Q: The target is a DUF3293 domain-containing protein from Betaproteobacteria.

Target sequence: MRAQEVFGDLYQETSYRACLGKSYVDFRVSERSRDQSWFFGNRFVTSWAFISGENPKSIRLTERENEARSRMLLRYLKVINMKYLLGLGIPDSDNWPVESGFFVLNISSIEASRIGRKFRQNAILFFRVLKPVELVWLV

Starting minibinder: MSEPERRFSSFAPAADKVLRSLLRNLSESEDSERKVRILEMIIDSLDIYATAAKRLKKALEAQ

Backbone model:
Amino acid sequence: MRAQEVFGDLYQETSYRACLGKSYVDFRVSERSRDQSWFFGNRFVTSWAFISGENPKSIRLTERENEARSRMLLRYLKVINMKYLLGLGIPDSDNWPVESGFFVLNISSIEASRIGRKFRQNAILFFRVLKPVELVWLV
Amino acid sequence: MSEPERRFSSFAPAADKVLRSLLRNLSESEDSERKVRILEMIIDSLDIYATAAKRLKKALEAQ
């Protein structure tokens, strides 16, 4: 059974939260572009990708294992000199855990997909100004 | 220490923690299918580590 058939609804039924200090912005798959989607703080942002290192291939790991993976991803983004915001995937259902991740700023779809595959994710979100929020399958 | 060196120094312990956990899980596993999945995660983690090391290597070569 393909990952898209098993997990597609989960991604559609999740809010992706970009943390902006004391405030936040939530995005959903297929959401239309908004004015604030290209301004984060005082920087122009023409694209972003939401990438998580947690629960690789949607296999549930312990909280401690996921924390270690998220820290590894964070430090990797710094090694490759990417700007990011802290983020969360917040499912509509209480029966699926909130996942930590990152909104990686001004990144290409190709490079974002490479990172997602390195961390064995089924999919990432990708946004480019004036386009809807896209779910990009990596499997 | 230069910025690339600082970033790698911060990355390496985080990667080490992930690898150590995977190695422990591998040694405790008796199921071959689970062992294969754990080995795949180890291989992926080593690839990320190698990529990070190559970034630092290139930065030092450019000095």
């Amino acid at each position: 059974m393909r990952a898209q058939e098993v997990f597609g609804d989960l991604y559609q039924e999740t809010s992706y939260r970009a943390c902006l200090g004391k405030s936040y912005v939530d995005f959903r798959v297929s959401e239309r572009s908004r004015d604030q989607s290209w301004f984060f703080g005082n920087r122009f942002v023409t694209s972003w990708a939401f990438i998580s290192g947690e629960n690789p291939k949607s296999i549930r790991l312990t909280e401690r294992e996921n924390e270690a993976r998220s820290r590894m991803l964070l430090r990797y983004l710094k090694v490759i000199n990417m700007k990011y915001l802290l983020g969360l995937g917040i499912p509509d259902s209480d029966n699926w855990p909130v996942e930590s991740g990152f909104f990686v700023l001004n990144i290409s779809s190709i490079e974002a997909s490479r990172i997602g595959r390195k961390f064995r994710q089924n999919a990432i979100l990708f946004f480019r100004v004036l386009k809807p929020v896209e779910l990009v399958w990596l499997v | 220490m230069s910025e690339p060196e600082r970033r790698f120094s911060s990355f390496a312990p985080a990667a080490d923690k992930v690898l150590r956990s995977l190695l422990r899980n591998l040694s405790e596993s008796e199921d071959s299918e689970r062992k294969v999945r754990i080995l795949e995660m180890i291989i992926d983690s080593l690839d990320i580590y190698a990529t990070a090391a190559k970034r630092l290597k290139k930065a030092l070569e450019a000095q």

A: None of these binders has been made or tested, so all structures and binding effects are predictions.

Q: The first trial is Val18Glu + Ala52Phe. The binder's Val18 rests against the target's Ala68, Arg69 and Met72, and Ala52 against target Val79. What happens?

A: The pair is predicted to impair binding severely, leaving no reliable bound arrangement. Burying a charge or crowding Val79 could each be responsible.

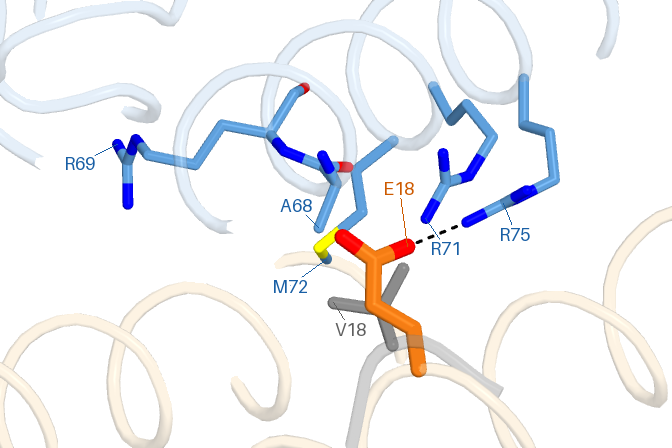
Val18Glu near target Ala68, Arg69 and Met72, with the old binder overlaid on the new pose (old side chain gray, new orange, target blue). The close-ups each come from a single predicted structure, whose polar contacts are dashed; the discussion ignores those that don't recur across predictions.

Q: What about Arg55Lys, in the binder's second helix? The arginine lies against target Val79 and Ile80.

A: This replacement is predicted to improve binding and joins the baseline. Lysine touches the same residues, so the contacts don't explain the gain.

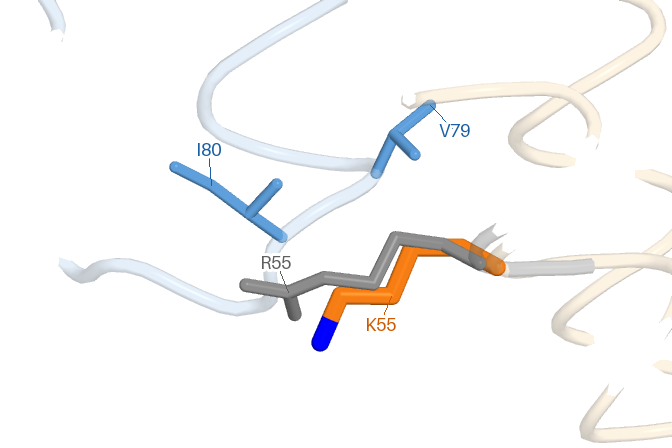
Arg55Lys beside target Val79 and Ile80.

Q: And Asn25Lys + Thr51Ile? Asn25 hydrogen-bonds to target Glu65, while Thr51 leans on target Tyr76.

A: Together they are expected to hurt badly, and the binder's placement becomes uncertain. Lysine may be too long to reproduce the asparagine's hydrogen bond, but neither replacement is isolated.

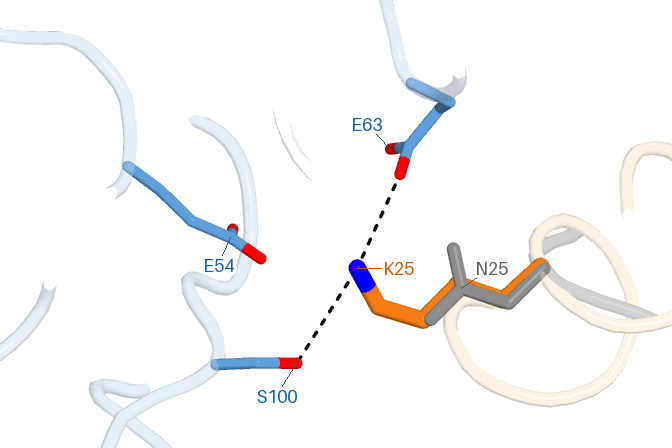
Overlay of Asn25Lys in the new pose, near target Glu54, Glu63 and Ser100.

Q: Phe11Ile + Ala14Ser alters the first helix. Phe11 nestles among target Met72, Arg75, Tyr76 and Val79, and Ala14 meets target Arg71 and Met72. How does it fare?

A: It is predicted to diminish binding sharply, with no dependable fit. Removing the ring and adding a hydroxyl may both weaken nonpolar packing.

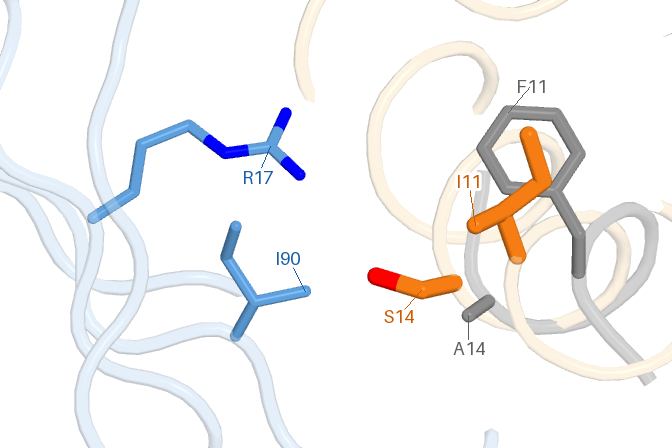
Overlay of Phe11Ile + Ala14Ser in the new pose, near target Arg17 and Ile90.

Q: What does Val18Leu do, where the valine meets target Ala68, Arg69 and Met72?

A: It is predicted to be strongly deleterious, and no trustworthy contacts emerge. Leucine is still hydrophobic, so its extra length probably fits poorly against this target helix.

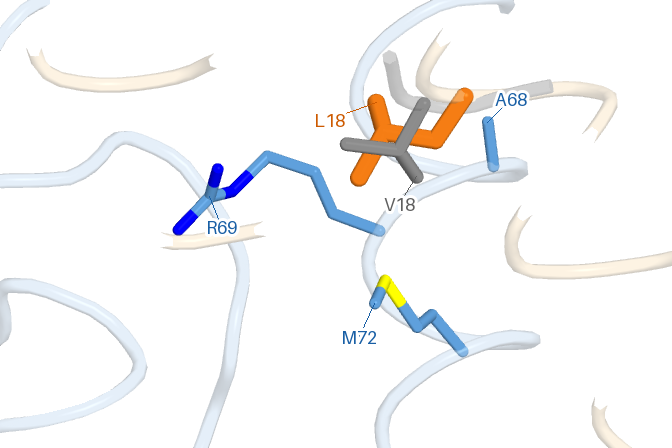
Val18Leu beside target Ala68, Arg69 and Met72.

Q: How about Ser21Tyr? That first-helix serine only grazes target Glu65.

A: The replacement is predicted to impair binding greatly. Tyrosine reaches target Arg64, Glu65 and Ala68, so added contact is no guarantee of improvement. The contacts leave the loss unexplained.

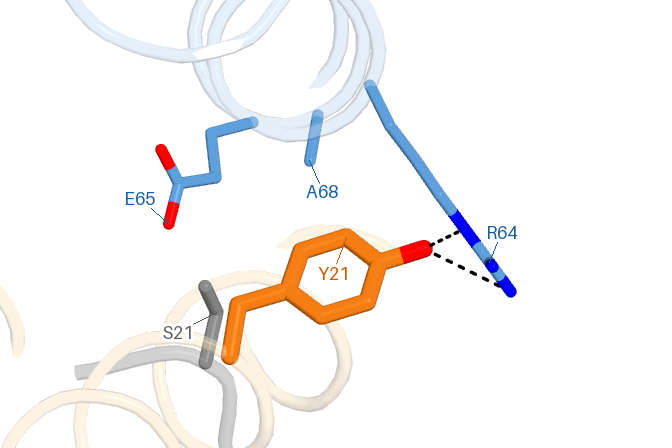
Ser21Tyr beside target Arg64, Glu65 and Ala68.

Q: In the binder's second helix, Asp44 sits against target Arg120 and forms a salt bridge with it. What follows from Asp44Gln?

A: It is expected to hurt considerably, and the binding mode is unresolved. A neutral amide cannot form a salt bridge, which may leave this design with too little negative charge near Arg120.

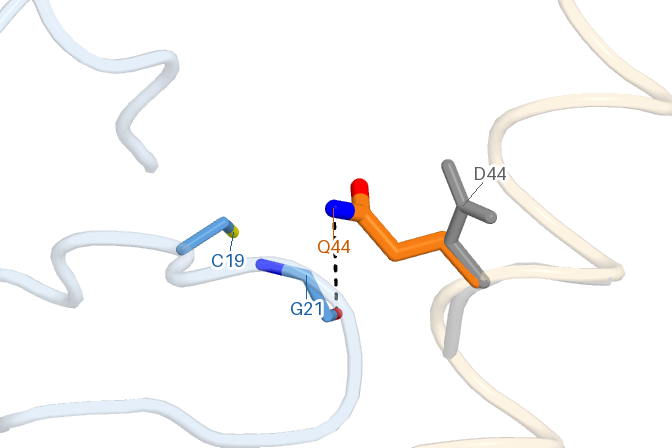
Overlay of Asp44Gln in the new pose, near target Cys19 and Gly21.

Q: Phe11Val replaces the ring that touches target Met72, Arg75, Tyr76 and Val79. What is the result?

A: A large drop in binding is predicted, with no clear placement on the target. Valine is probably unable to cover the broad patch that the ring spans.

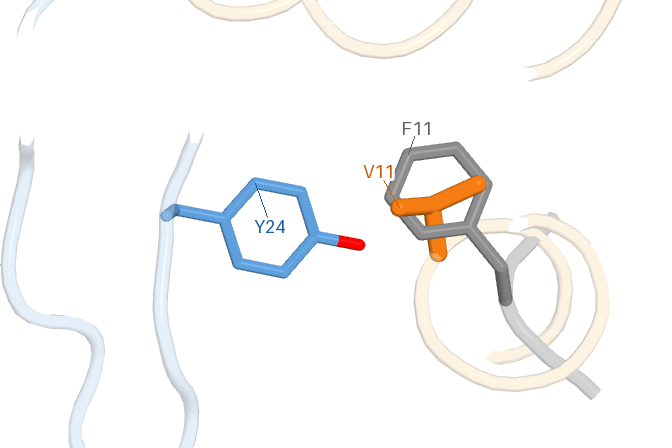
Overlay of Phe11Val in the new pose, near target Tyr24.

Q: And Phe8Gly + Glu40Asp? Phe8 brushes target Val79, and Glu40 makes a salt bridge with target Arg120.

A: This trial is predicted to diminish binding steeply, without a convincing complex. Glycine may destabilize the first helix, or the shorter aspartate may struggle to reach Arg120.

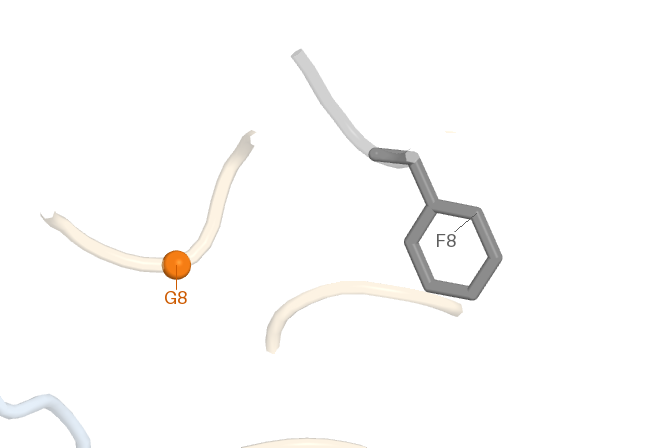
Overlay of Phe8Gly in the new pose, with no target residue close enough to draw.

Q: What about Ser45Phe + Ala52Trp, both in the second helix? Ser45 lightly touches target Met72, and Ala52 rests on target Val79.

A: The combination is predicted to be highly deleterious, and its interface cannot be trusted. Large rings in place of small side chains could hold the helix away from the target, though their separate effects are unknown.

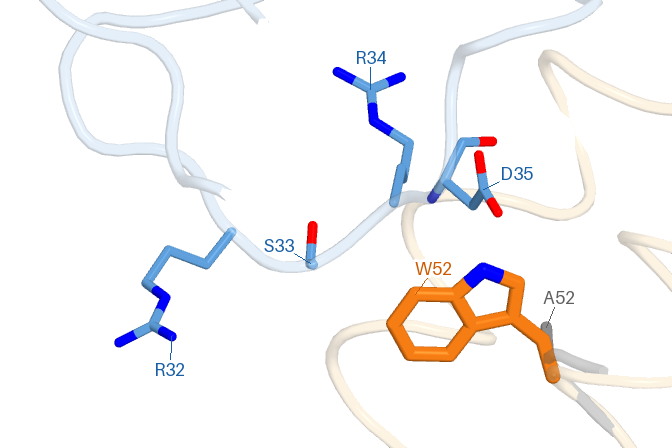
Overlay of Ala52Trp in the new pose, near target Arg32, Ser33, Arg34 and Asp35.

Q: Val18Ile adds one carbon to the side chain facing target Ala68, Arg69 and Met72. How does that go?

A: It is expected to hurt severely, leaving the bound position in doubt. Isoleucine keeps valine's branching and nonpolar character, so this result, like leucine's, suggests a tight size limit.

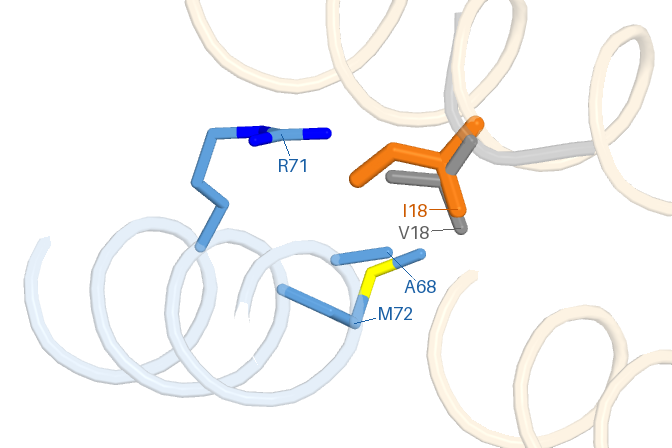
Overlay of Val18Ile in the new pose, near target Ala68, Arg71 and Met72.

Q: What comes of Asn25Met + Ile48Phe? Asn25 has its hydrogen bond to target Glu65, and Ile48 lies among target Met72, Tyr76, Lys118 and Phe119.

A: These replacements are predicted to impair binding heavily, with no reliable docking. Methionine gives up the hydrogen-bonding amide and phenylalanine may overfill the space, so either could be the cause.

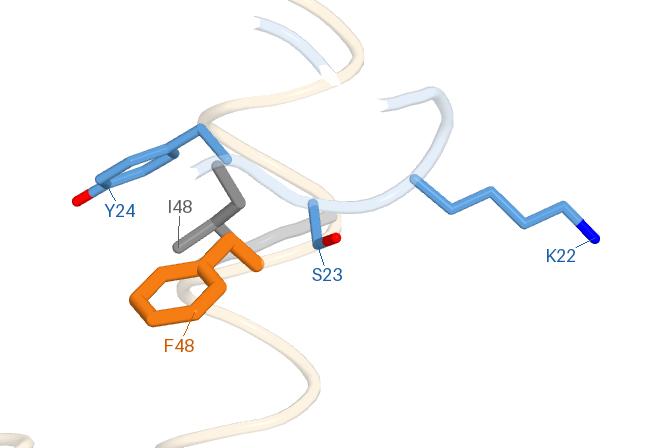
Overlay of Ile48Phe in the new pose, near target Lys22, Ser23 and Tyr24.

Q: And Met41Glu? This second-helix methionine makes only glancing contact with target Pro56 and Arg69.

A: It is predicted to boost binding, so the baseline now carries Met41Glu + Arg55Lys. The glutamate settles against target Arg120, and its negative charge plausibly suits a spot flanked by arginines.

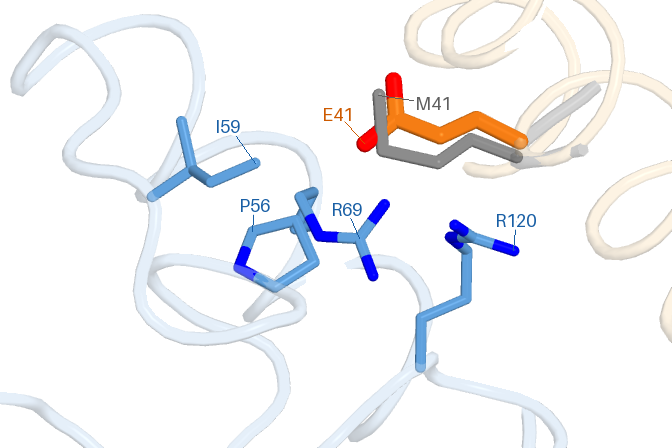
Met41Glu beside target Pro56, Ile59, Arg69 and Arg120.

Q: How does Ser10Glu + Ser45Ala compare? Ser10 touches and hydrogen-bonds to target Arg75, while Ser45 skims target Met72.

A: The pair is predicted to be roughly neutral and is not kept. Glu10 forms a salt bridge with Arg75, and Ala45 still only skims Met72. Trading one polar interaction for another may bring little net gain.

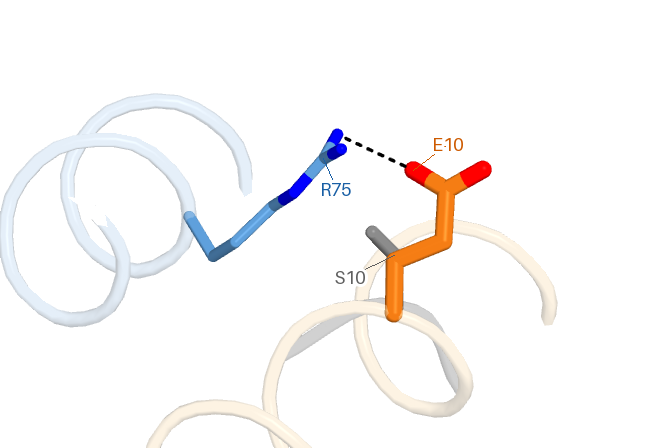
Ser10Glu beside target Arg75.

Q: What about Phe11Met, at the position contacting target Met72, Arg75, Tyr76 and Val79?

A: It is predicted to diminish binding greatly, and no credible interface remains. Methionine is long and hydrophobic but flexible. Together with valine's result, this suggests that the patch favors a broad, rigid ring.

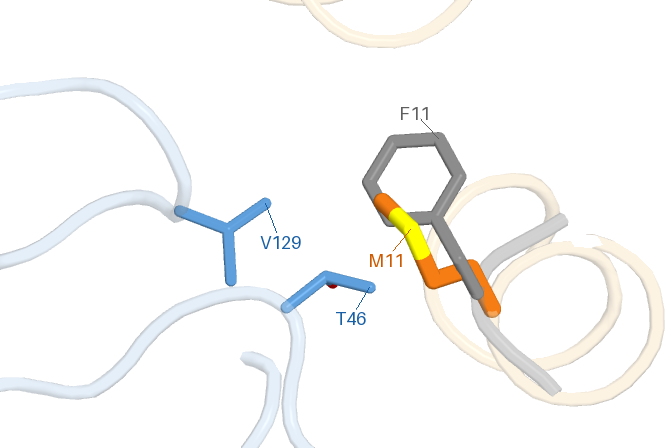
Overlay of Phe11Met in the new pose, near target Thr46 and Val129.

Q: What does Arg7Lys + Asp44Gln do? Arg7, in the first helix, lies along target Lys78 and Val79 and hydrogen-bonds to the target's Asn81 and Lys78 backbone. Asp44 still has its salt bridge to target Arg120.

A: The pair is predicted to be beneficial, and both enter the baseline. Lys7 keeps the arginine's contacts, while Gln44 loses the salt bridge but rests against target Lys118 and Arg120. Elsewhere in the binder, Glu41 gains a salt bridge to Arg120 and touches target Pro56, and Thr51 now leans on Lys118.

Asp44Gln alone is predicted to be strongly deleterious on the earlier baseline, which lacks Glu41. That glutamate may now take over the pairing with Arg120, although the gain cannot be assigned to either replacement alone.

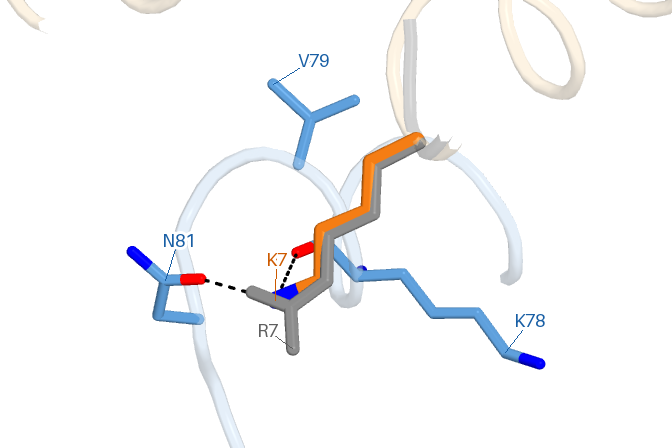
Arg7Lys beside target Lys78, Val79 and Asn81.

Q: And Ala14Arg, where the alanine meets target Arg71 and Met72?

A: It is expected to hurt badly, with no well-defined complex. Arginine probably crowds a close approach between helices, and its charge may repel Arg71.

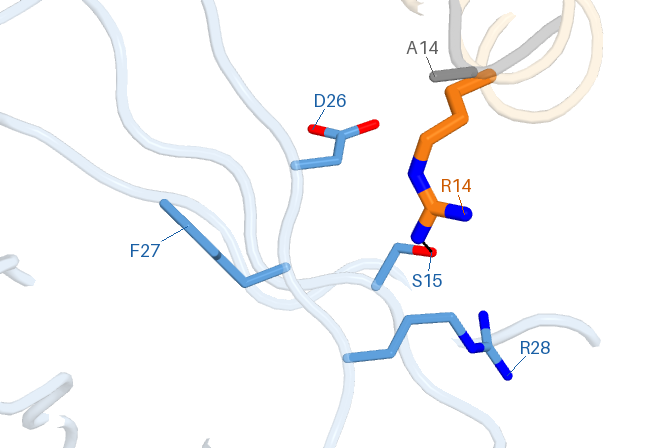
Overlay of Ala14Arg in the new pose, near target Ser15, Asp26, Phe27 and Arg28.

Q: Which design comes out best overall?

A: The one carrying Arg7Lys + Met41Glu + Asp44Gln + Arg55Lys. It is predicted to bind far better than the start, and its interface is modelled with confidence.

Final minibinder: MSEPERKFSSFAPAADKVLRSLLRNLSESEDSERKVRILEEIIQSLDIYATAAKKLKKALEAQ

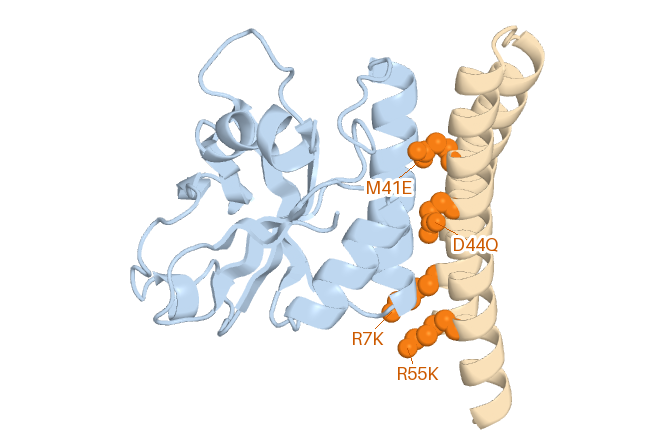
The whole final complex, with the target pale blue, the binder pale orange and side chains that differ from the start as orange spheres.

Q: So what does this target want from a binder?

A: The predictions favor a closely fitted nonpolar core along the target helix bearing Ala68, Met72, Tyr76 and Val79. On the binder, that means an aromatic ring at position 11, a small residue at 14 and a valine-sized one at 18. Ile48 and Thr51 extend the packing around target Tyr76 and Lys118, though neither is varied alone.

They also favor acidic side chains facing the target's basic patch. Binder Glu40 and Glu41 pair with target Arg120, Glu41 also with target Arg69, and Asp47 with target Lys118. Glutamine at 44 is accepted in that setting. At the edges, binder lysines at 7 and 55 lie against target Val79, and Asn25 hydrogen-bonds to target Glu65.

The predictions argue against losing the ring at 11, enlarging positions 14, 18 or 21, and removing negative charge near target Arg120 without another acidic residue to make up for it.